Biochemist: A phenylalanine sits among charged residues on the helices of our target, a CARD domain-containing protein from Candidatus Bathyarchaeota. The binder is a nanobody, numbered sequentially along its chain.

The target sequence is MAKSRRQLIRELAEELDIVDEMFDVLLEILEEKGLLNRDDFDRRLRERLNRLANLRSLREVAGEYEGKGD

The starting binder is QVQLQESGGGLVQPGGSLRLSCAASGDIVRIYASGWYRQAPGHQRELVAVKYSAFSTDYTESVKGRFTISRDNARKMVYLQMNSLKPEDTAVYYCNALLLVFVGDGGATENYWGQGTQVTVSS

Predicted structure:
Amino acid sequence: MAKSRRQLIRELAEELDIVDEMFDVLLEILEEKGLLNRDDFDRRLRERLNRLANLRSLREVAGEYEGKGD
Amino acid sequence: QVQLQESGGGLVQPGGSLRLSCAASGDIVRIYASGWYRQAPGHQRELVAVKYSAFSTDYTESVKGRFTISRDNARKMVYLQMNSLKPEDTAVYYCNALLLVFVGDGGATENYWGQGTQVTVSS
């Protein structure tokens, strides 16, 4: 039976949540072993994401406009 | 409709701890990004912590090592654990999230704010 659009969206979102959990565990283990600098990882990732897309709303949540003050 | 609701604020002594919770309710599919902001009287709202998916977590310098942002994707909850609280942490704390929500038969990515919860650090 064909899946509805809503069911497909929900299933894809669940797959993304699983990927998030997998990376959380991986990053945690690497940090505990001293193999990962979390600030450097976060900075590099943010730079890569900025190149891929101009995602203004994500930048606002990530605090890019921190200190602008208007 | 979709709403963010903060809880867990209150009055605490310096050095104490609080855990803020933010419940996302409504026709929500996924949290893309989430964060906590705060605003003290007479000051601009400032970023406290942000978590973009599982990969990127950032904190304003004054809270690093004392505050921890986390989330529960299954329950659509965002948390802020605040330890070693100081009087300068006194503010209204706001939850902010970029959510994938259902709109009709499709999805949309939208940004939402909570109404805020007061945190007061005083002896």
């Amino acid at each position: 039976m064909a899946k509805s659009r809503r069911q497909l969206i929900r299933e894809l979102a669940e797959e993304l949540d699983i990927v998030d959990e997998m990376f959380d565990v991986l990053l945690e283990i690497l940090e505990e072993k001293g193999l990962l600098n979390r600030d450097d990882f976060d900075r590099r990732l943010r730079e890569r994401l900025n190149r891929l897309a101009n995602l203004r709303s994500l930048r606002e949540v990530a605090g890019e406009y921190e200190g602008k003050g208007d | 409709q979709v709403q963010l609701q903060e809880s867990g604020g209150g009055l605490v002594q310096p050095g104490g701890s609080l855990r803020l919770s933010c419940a996302a309710s409504g026709d929500i599919v996924r949290i893309y990004a989430s964060g906590w902001y705060r605003q003290a009287p007479g000051h601009q709202r400032e970023l406290v912590a942000v978590k973009y998916s599982a990969f990127s977590t950032d904190y304003t310098e004054s809270v690093k090592g004392r505050f921890t942002i986390s989330r529960d994707n299954a329950r659509k909850m965002v948390y802020l654990q605040m330890n070693s609280l100081k009087p300068e942490d006194t503010a209204v704390y706001y939850c902010n999230a970029l959510l994938l929500v259902f709109v009709g038969d499709g999805g949309a990515t939208e940004n939402y704010w909570g109404q805020g919860t007061q945190v007061t650090v005083s002896s």

Structural biologist: That is the target's Phe23. All structures and binding effects here are computed, with none tested experimentally. Each variant is compared with the template, the best design so far.

Biochemist: In the binder's CDR2, do alanine 54 to proline and phenylalanine 55 to valine loosen the hold?

Structural biologist: No, the predicted hold is firmer, and this becomes the template. Pro54 only grazes the target's Asp20, where alanine rested. Val55 keeps the target's Phe23 and Phe41, trades Leu45 for Leu27 and Asp24, and adds a backbone hydrogen bond to Arg38. A compact side chain may seat better, though proline could contribute.

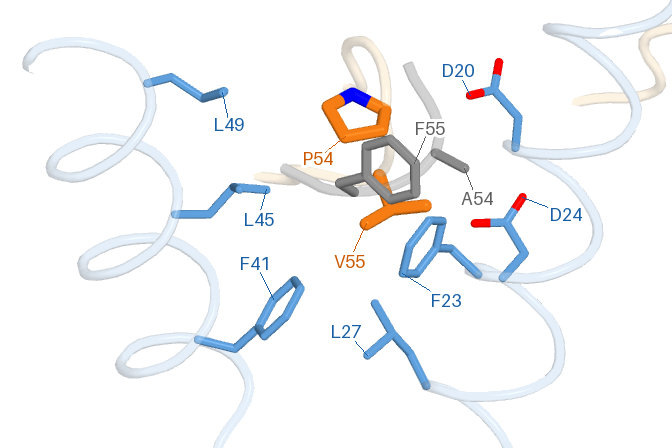
Alanine 54 to proline and phenylalanine 55 to valine near Phe23 and Phe41, with old side chains gray, new ones orange and target residues blue. Each close-up shows one of several predicted models, with close polar atoms joined by dashes; the text follows the consensus of the predictions, so the two can differ.

Biochemist: With serine 56 to leucine, threonine 57 to glutamine and, in CDR3, glycine 107 to valine, do we lose affinity?

Structural biologist: No, we gain predicted affinity, and all three join the template. Leu56 lies against the target's Asp42, Leu45 and Arg46, which serine hardly reached. Gln57 swaps a side-chain hydrogen bond with Asp42 for one with Arg38, keeping the backbone bond to Asp42. Val107 covers the target's Ile9. Larger side chains plausibly fill gaps.

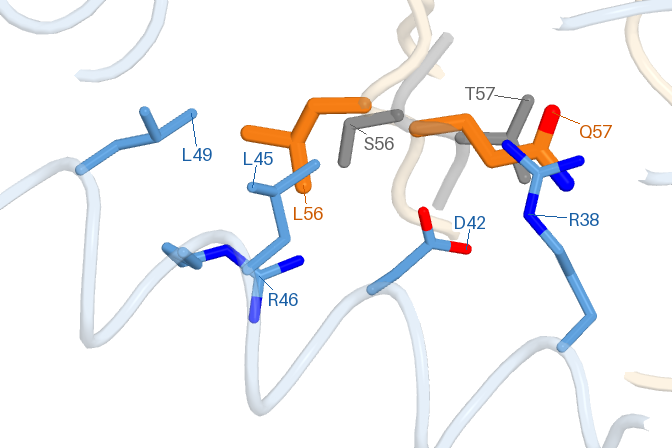
Serine 56 to leucine and threonine 57 to glutamine beside target Arg38, Asp42, Leu45 and Arg46.

Biochemist: Should valine 55 to leucine, with asparagine 96 to alanine in CDR3, be avoided?

Structural biologist: Yes, predicted binding drops. Leu55 additionally reaches the target's Leu45, but Gln57 loses its backbone bond to Asp42, perhaps nudged by the bulk. Position 96 has no steady contact either way.

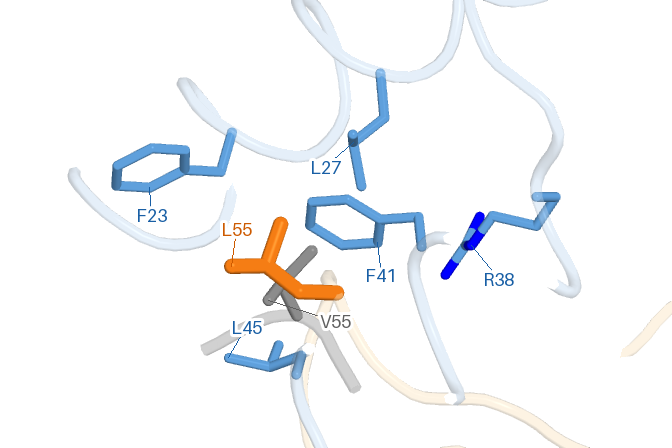
Valine 55 to leucine among target Phe23, Leu27, Phe41 and Leu45.

Biochemist: Do aspartate 27 to glycine and serine 34 to alanine in CDR1, plus proline 54 to tyrosine, make a weaker binder?

Structural biologist: Yes, weaker in the model. Gly27 forfeits salt bridges to the target's Arg6 and Arg10. Tyr54 leaves Phe23 for Asp20 and Leu49, and the binder repositions. Position 34 stays out of contact.

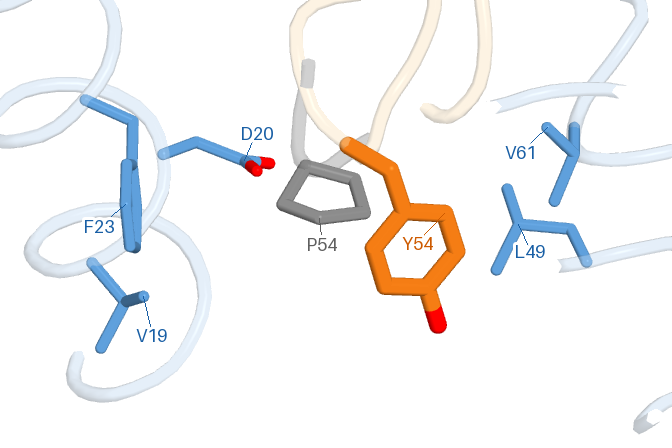
Proline 54 to tyrosine near target Asp20, Phe23 and Leu49.

Biochemist: Is aspartate 27 to asparagine, with asparagine 111 to histidine in CDR3, neutral for binding?

Structural biologist: Yes, predicted to be about neutral, so the template stays. Asn27 replaces the salt bridges with a hydrogen bond to the target's Arg10, and His111 just brushes Glu64. A polar partner may suffice at 27.

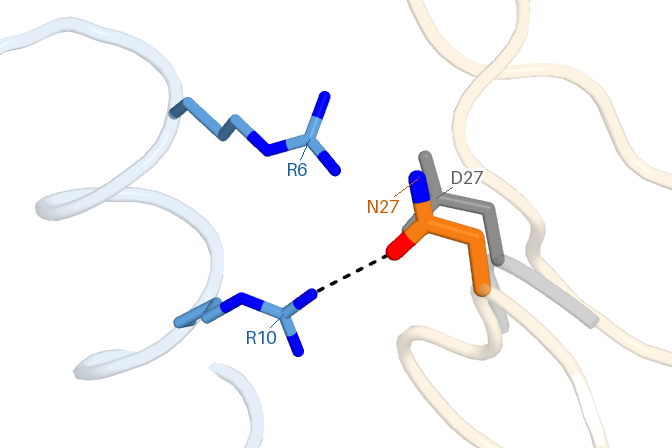
Aspartate 27 to asparagine beside target Arg6 and Arg10.

Biochemist: Do isoleucine 28 to valine in CDR1, glutamine 57 to lysine and aspartate 105 to tryptophan in CDR3 reduce the hold?

Structural biologist: Yes, the modelled hold is reduced. Lys57 loses glutamine's hydrogen bonds and brings positive charge near the target's Arg38, probably causing repulsion. Position 28 still skims Arg10, and Trp105 gains a backbone bond to Arg5.

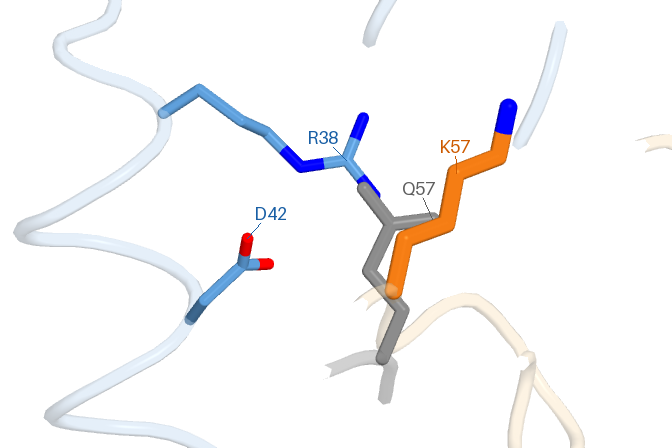
Glutamine 57 to lysine near target Arg38 and Asp42.

Biochemist: If we make proline 54 to glutamate and valine 55 to methionine, does affinity fall?

Structural biologist: Yes, predicted affinity falls sharply. No reliable binding arrangement emerges, so contacts cannot explain it. Both replaced residues lay against the target's Phe23, where a charge or a long chain may fit poorly.

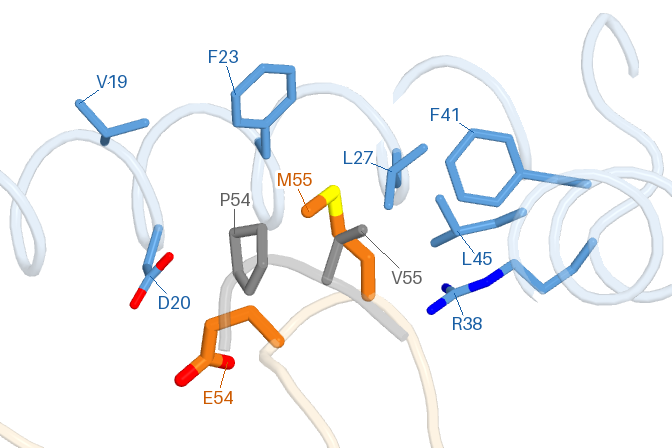
Proline 54 to glutamate and valine 55 to methionine near target Asp20 and Phe23.

Biochemist: Should we avoid valine 29 to arginine and arginine 30 to threonine in CDR1, with leucine 56 to valine?

Structural biologist: Yes, expected binding drops steeply, and the binder's placement is too uncertain to show why. In the template, Val29 covers the target's Ile9, Arg30 pairs with Asp17 and Asp20, and Leu56 meets Leu45. The substitutions put all of these at risk.

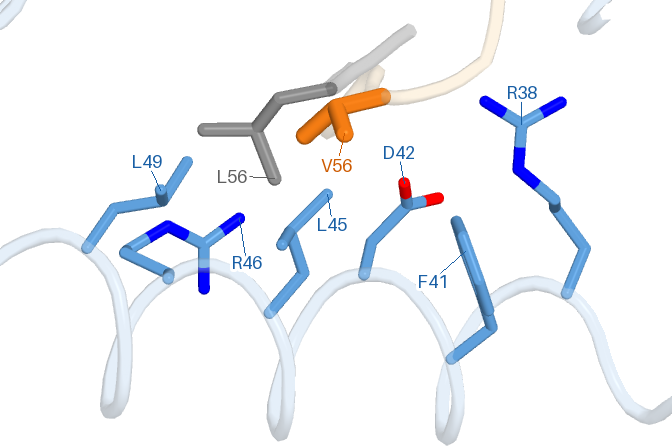
Leucine 56 to valine, laid onto the earlier design's pose, near target Asp42, Leu45 and Arg46.

Biochemist: Is the binder weaker with proline 54 to valine, valine 55 to phenylalanine and glutamine 57 to threonine?

Structural biologist: Yes, it is predicted to be weaker. Val54 and Phe55 both touch the target's Phe23, but Thr57 gives up the bonds to Arg38 and Asp42. The binder moves, and its Lys51 loses a salt bridge to the target's Asp24.

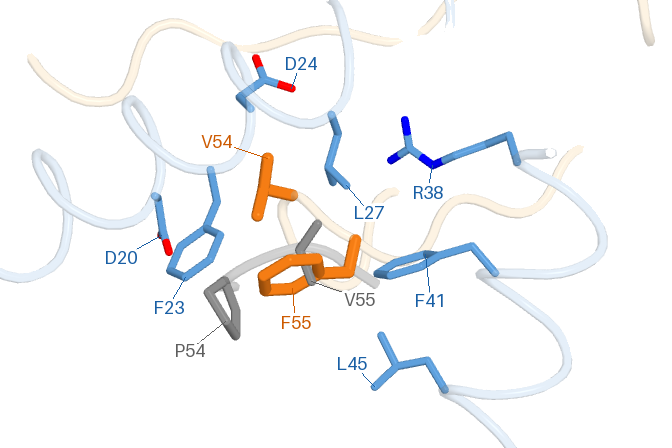
Proline 54 to valine and valine 55 to phenylalanine near target Phe23, Asp24 and Arg38.

Biochemist: Is valine 55 to phenylalanine neutral when paired with leucine 98 to glutamine in CDR3?

Structural biologist: No, the model finds it detrimental. Phe55 trades the target's Leu27 for Leu45 and cedes the Arg38 backbone bond to Pro54 as the binder resettles. Gln98 also abandons leucine's contacts with the target's Ser57 and Val61, so either substitution could be responsible.

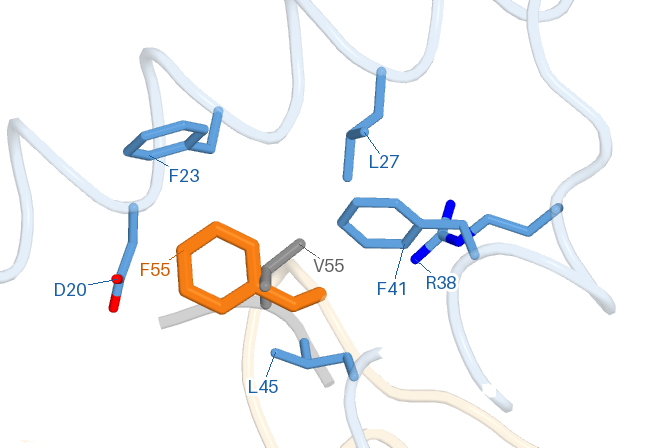
Valine 55 to phenylalanine among target Phe23, Leu27, Phe41 and Leu45.

Biochemist: Do serine 34 to arginine, proline 54 to arginine and asparagine 111 to tyrosine loosen the hold?

Structural biologist: Yes, the predicted hold is looser. Arg54 leaves the target's Phe23 without forming a salt bridge, and the binder's Ser53 loses its hydrogen bond to Asp20, suggesting a disturbed loop. Arg34 and Tyr111 make little or no contact.

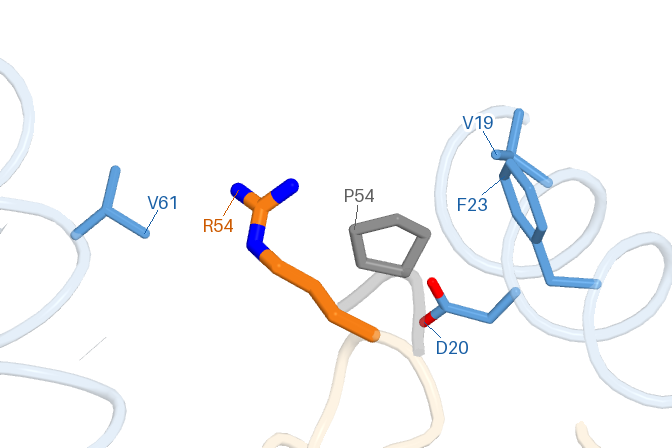
Proline 54 to arginine near target Asp20 and Phe23.

Biochemist: With valine 55 to phenylalanine and valine 107 to glycine, do we lose affinity?

Structural biologist: Yes, a great deal of predicted affinity. Phe55 meets the target's Leu45 but leaves Phe23, Leu27 and Phe41, while Gly107 largely uncovers Ile9. Thinning two hydrophobic contacts together may explain the size of the loss.

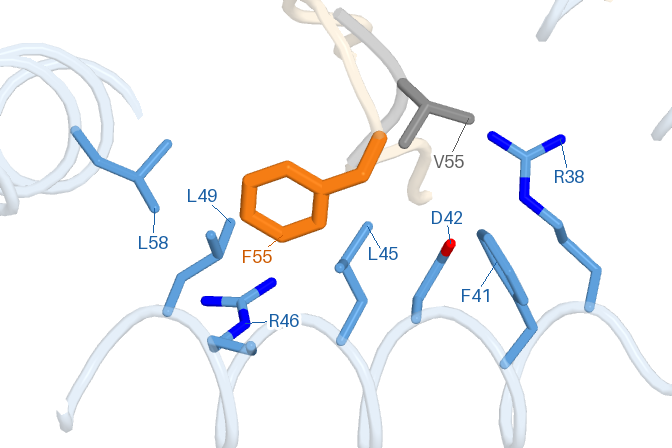
Valine 55 to phenylalanine near target Arg38, Phe41 and Leu45.

Biochemist: Should arginine 30 to lysine, valine 55 to tyrosine and, in CDR3, phenylalanine 102 to glycine be avoided?

Structural biologist: Together, yes: computed binding drops heavily. Lys30 keeps the salt bridges, but Tyr55 loses the target's Phe41, and the binder sits differently. Gly102 removes the ring that covered the target's Arg6, Ile9 and Arg10, plausibly a substantial cost.

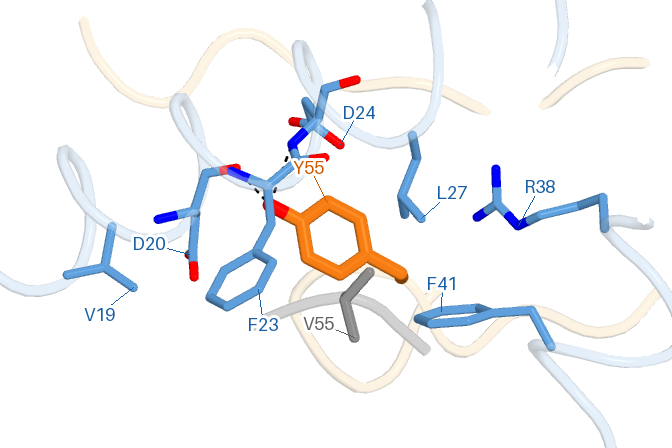
Valine 55 to tyrosine near target Phe23, Leu27 and Phe41.

Biochemist: Do tyrosine 52 to tryptophan in CDR2 and aspartate 105 to glycine give a weaker binder?

Structural biologist: Not weaker, roughly equivalent in the model, and the template stays. Trp52 loses tyrosine's contact with the target's Leu58, and Gly105 loses a faint touch on Arg5. Both contacts seem peripheral.

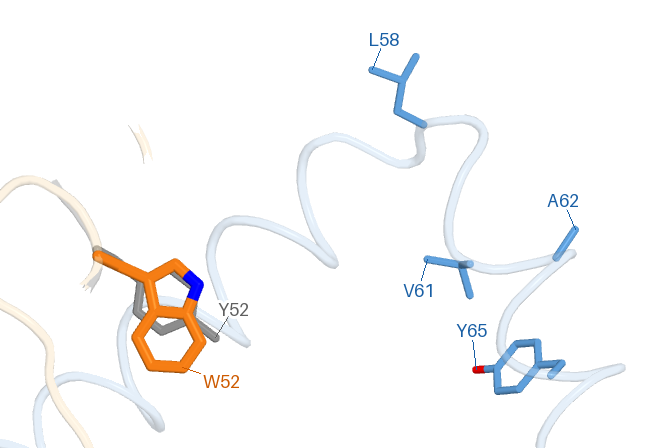
Tyrosine 52 to tryptophan near target Leu58 and Val61.

Biochemist: Is arginine 30 to lysine, with tyrosine 32 to leucine in CDR1, a neutral change?

Structural biologist: No, it is predicted to be beneficial, and becomes the template. Lys30 lets go of the target's Ala13 but keeps Leu16 and the salt bridges to Asp17 and Asp20. The binder's framework Asn73 gains a hydrogen bond to Asp17. Position 32 has no steady contact before or after, so contacts explain the gain only partly.

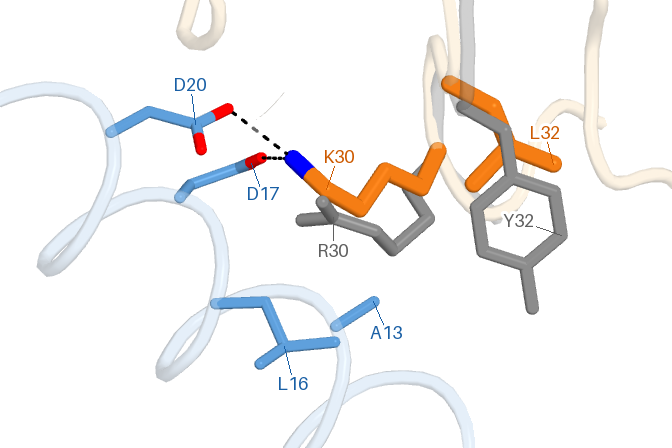
Arginine 30 to lysine and tyrosine 32 to leucine, with target Leu16, Asp17 and Asp20.

Biochemist: Do aspartate 27 to glutamate, proline 54 to valine and leucine 56 to glutamate reduce the hold?

Structural biologist: Yes, the predicted hold is greatly reduced. Glu56 forms salt bridges with the target's Arg46 and Arg59 but leaves Asp42 and Leu45. Val54 loses Phe23, and Glu27 keeps only Arg6. The new charge pairs apparently cannot offset the losses.

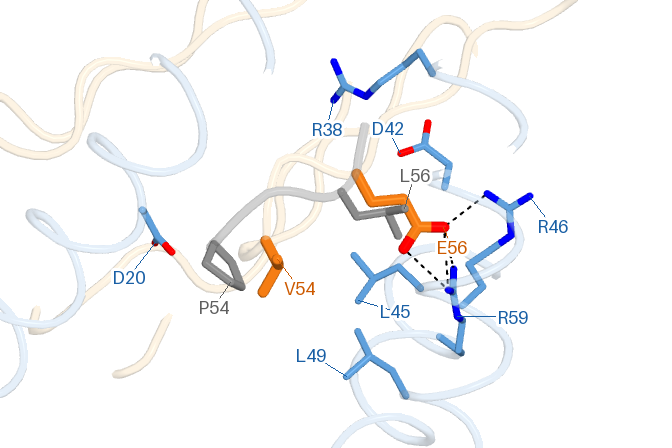
Proline 54 to valine and leucine 56 to glutamate near target Leu45, Arg46 and Arg59.

Biochemist: Which design comes out best?

Structural biologist: The one carrying Lys30, Leu32, Pro54, Val55, Leu56, Gln57 and Val107. It is predicted to bind far better than the start, with moderate confidence in its interface.

Its sequence is QVQLQESGGGLVQPGGSLRLSCAASGDIVKILASGWYRQAPGHQRELVAVKYSPVLQDYTESVKGRFTISRDNARKMVYLQMNSLKPEDTAVYYCNALLLVFVGDGVATENYWGQGTQVTVSS

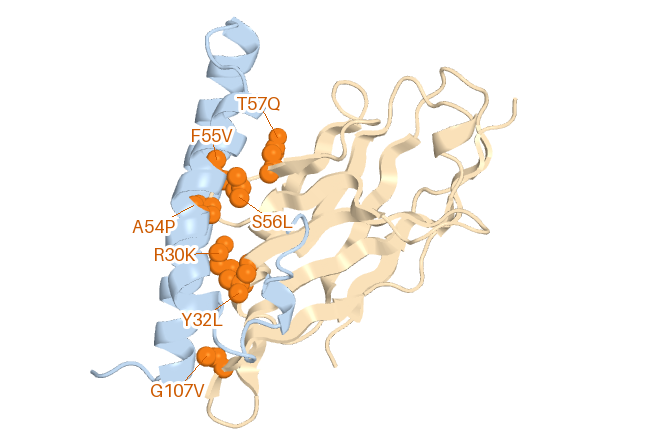
The final complex, target pale blue and binder pale orange, with side chains that differ from the start as orange spheres.

Biochemist: What does this target want from a binder?

Structural biologist: The predictions favor proline at 54 and compact valine at 55 against the target's Phe23 patch, leucine at 56 over Leu45, and neutral, hydrogen-bonding glutamine at 57 beside Arg38. They favor hydrophobic residues at 29, 102 and 107 around Ile9, and aspartate or asparagine at 27 facing Arg10. Positive charges at 30, 51 and framework 71 meet the target's Asp17, Asp20 and Asp24.

Substitutions came in groups, so individual roles remain inferences. Still, the predictions argue against bulk at 55, large or charged residues at 54, glutamate at 56, lysine at 57, and glycine at 102 or 107.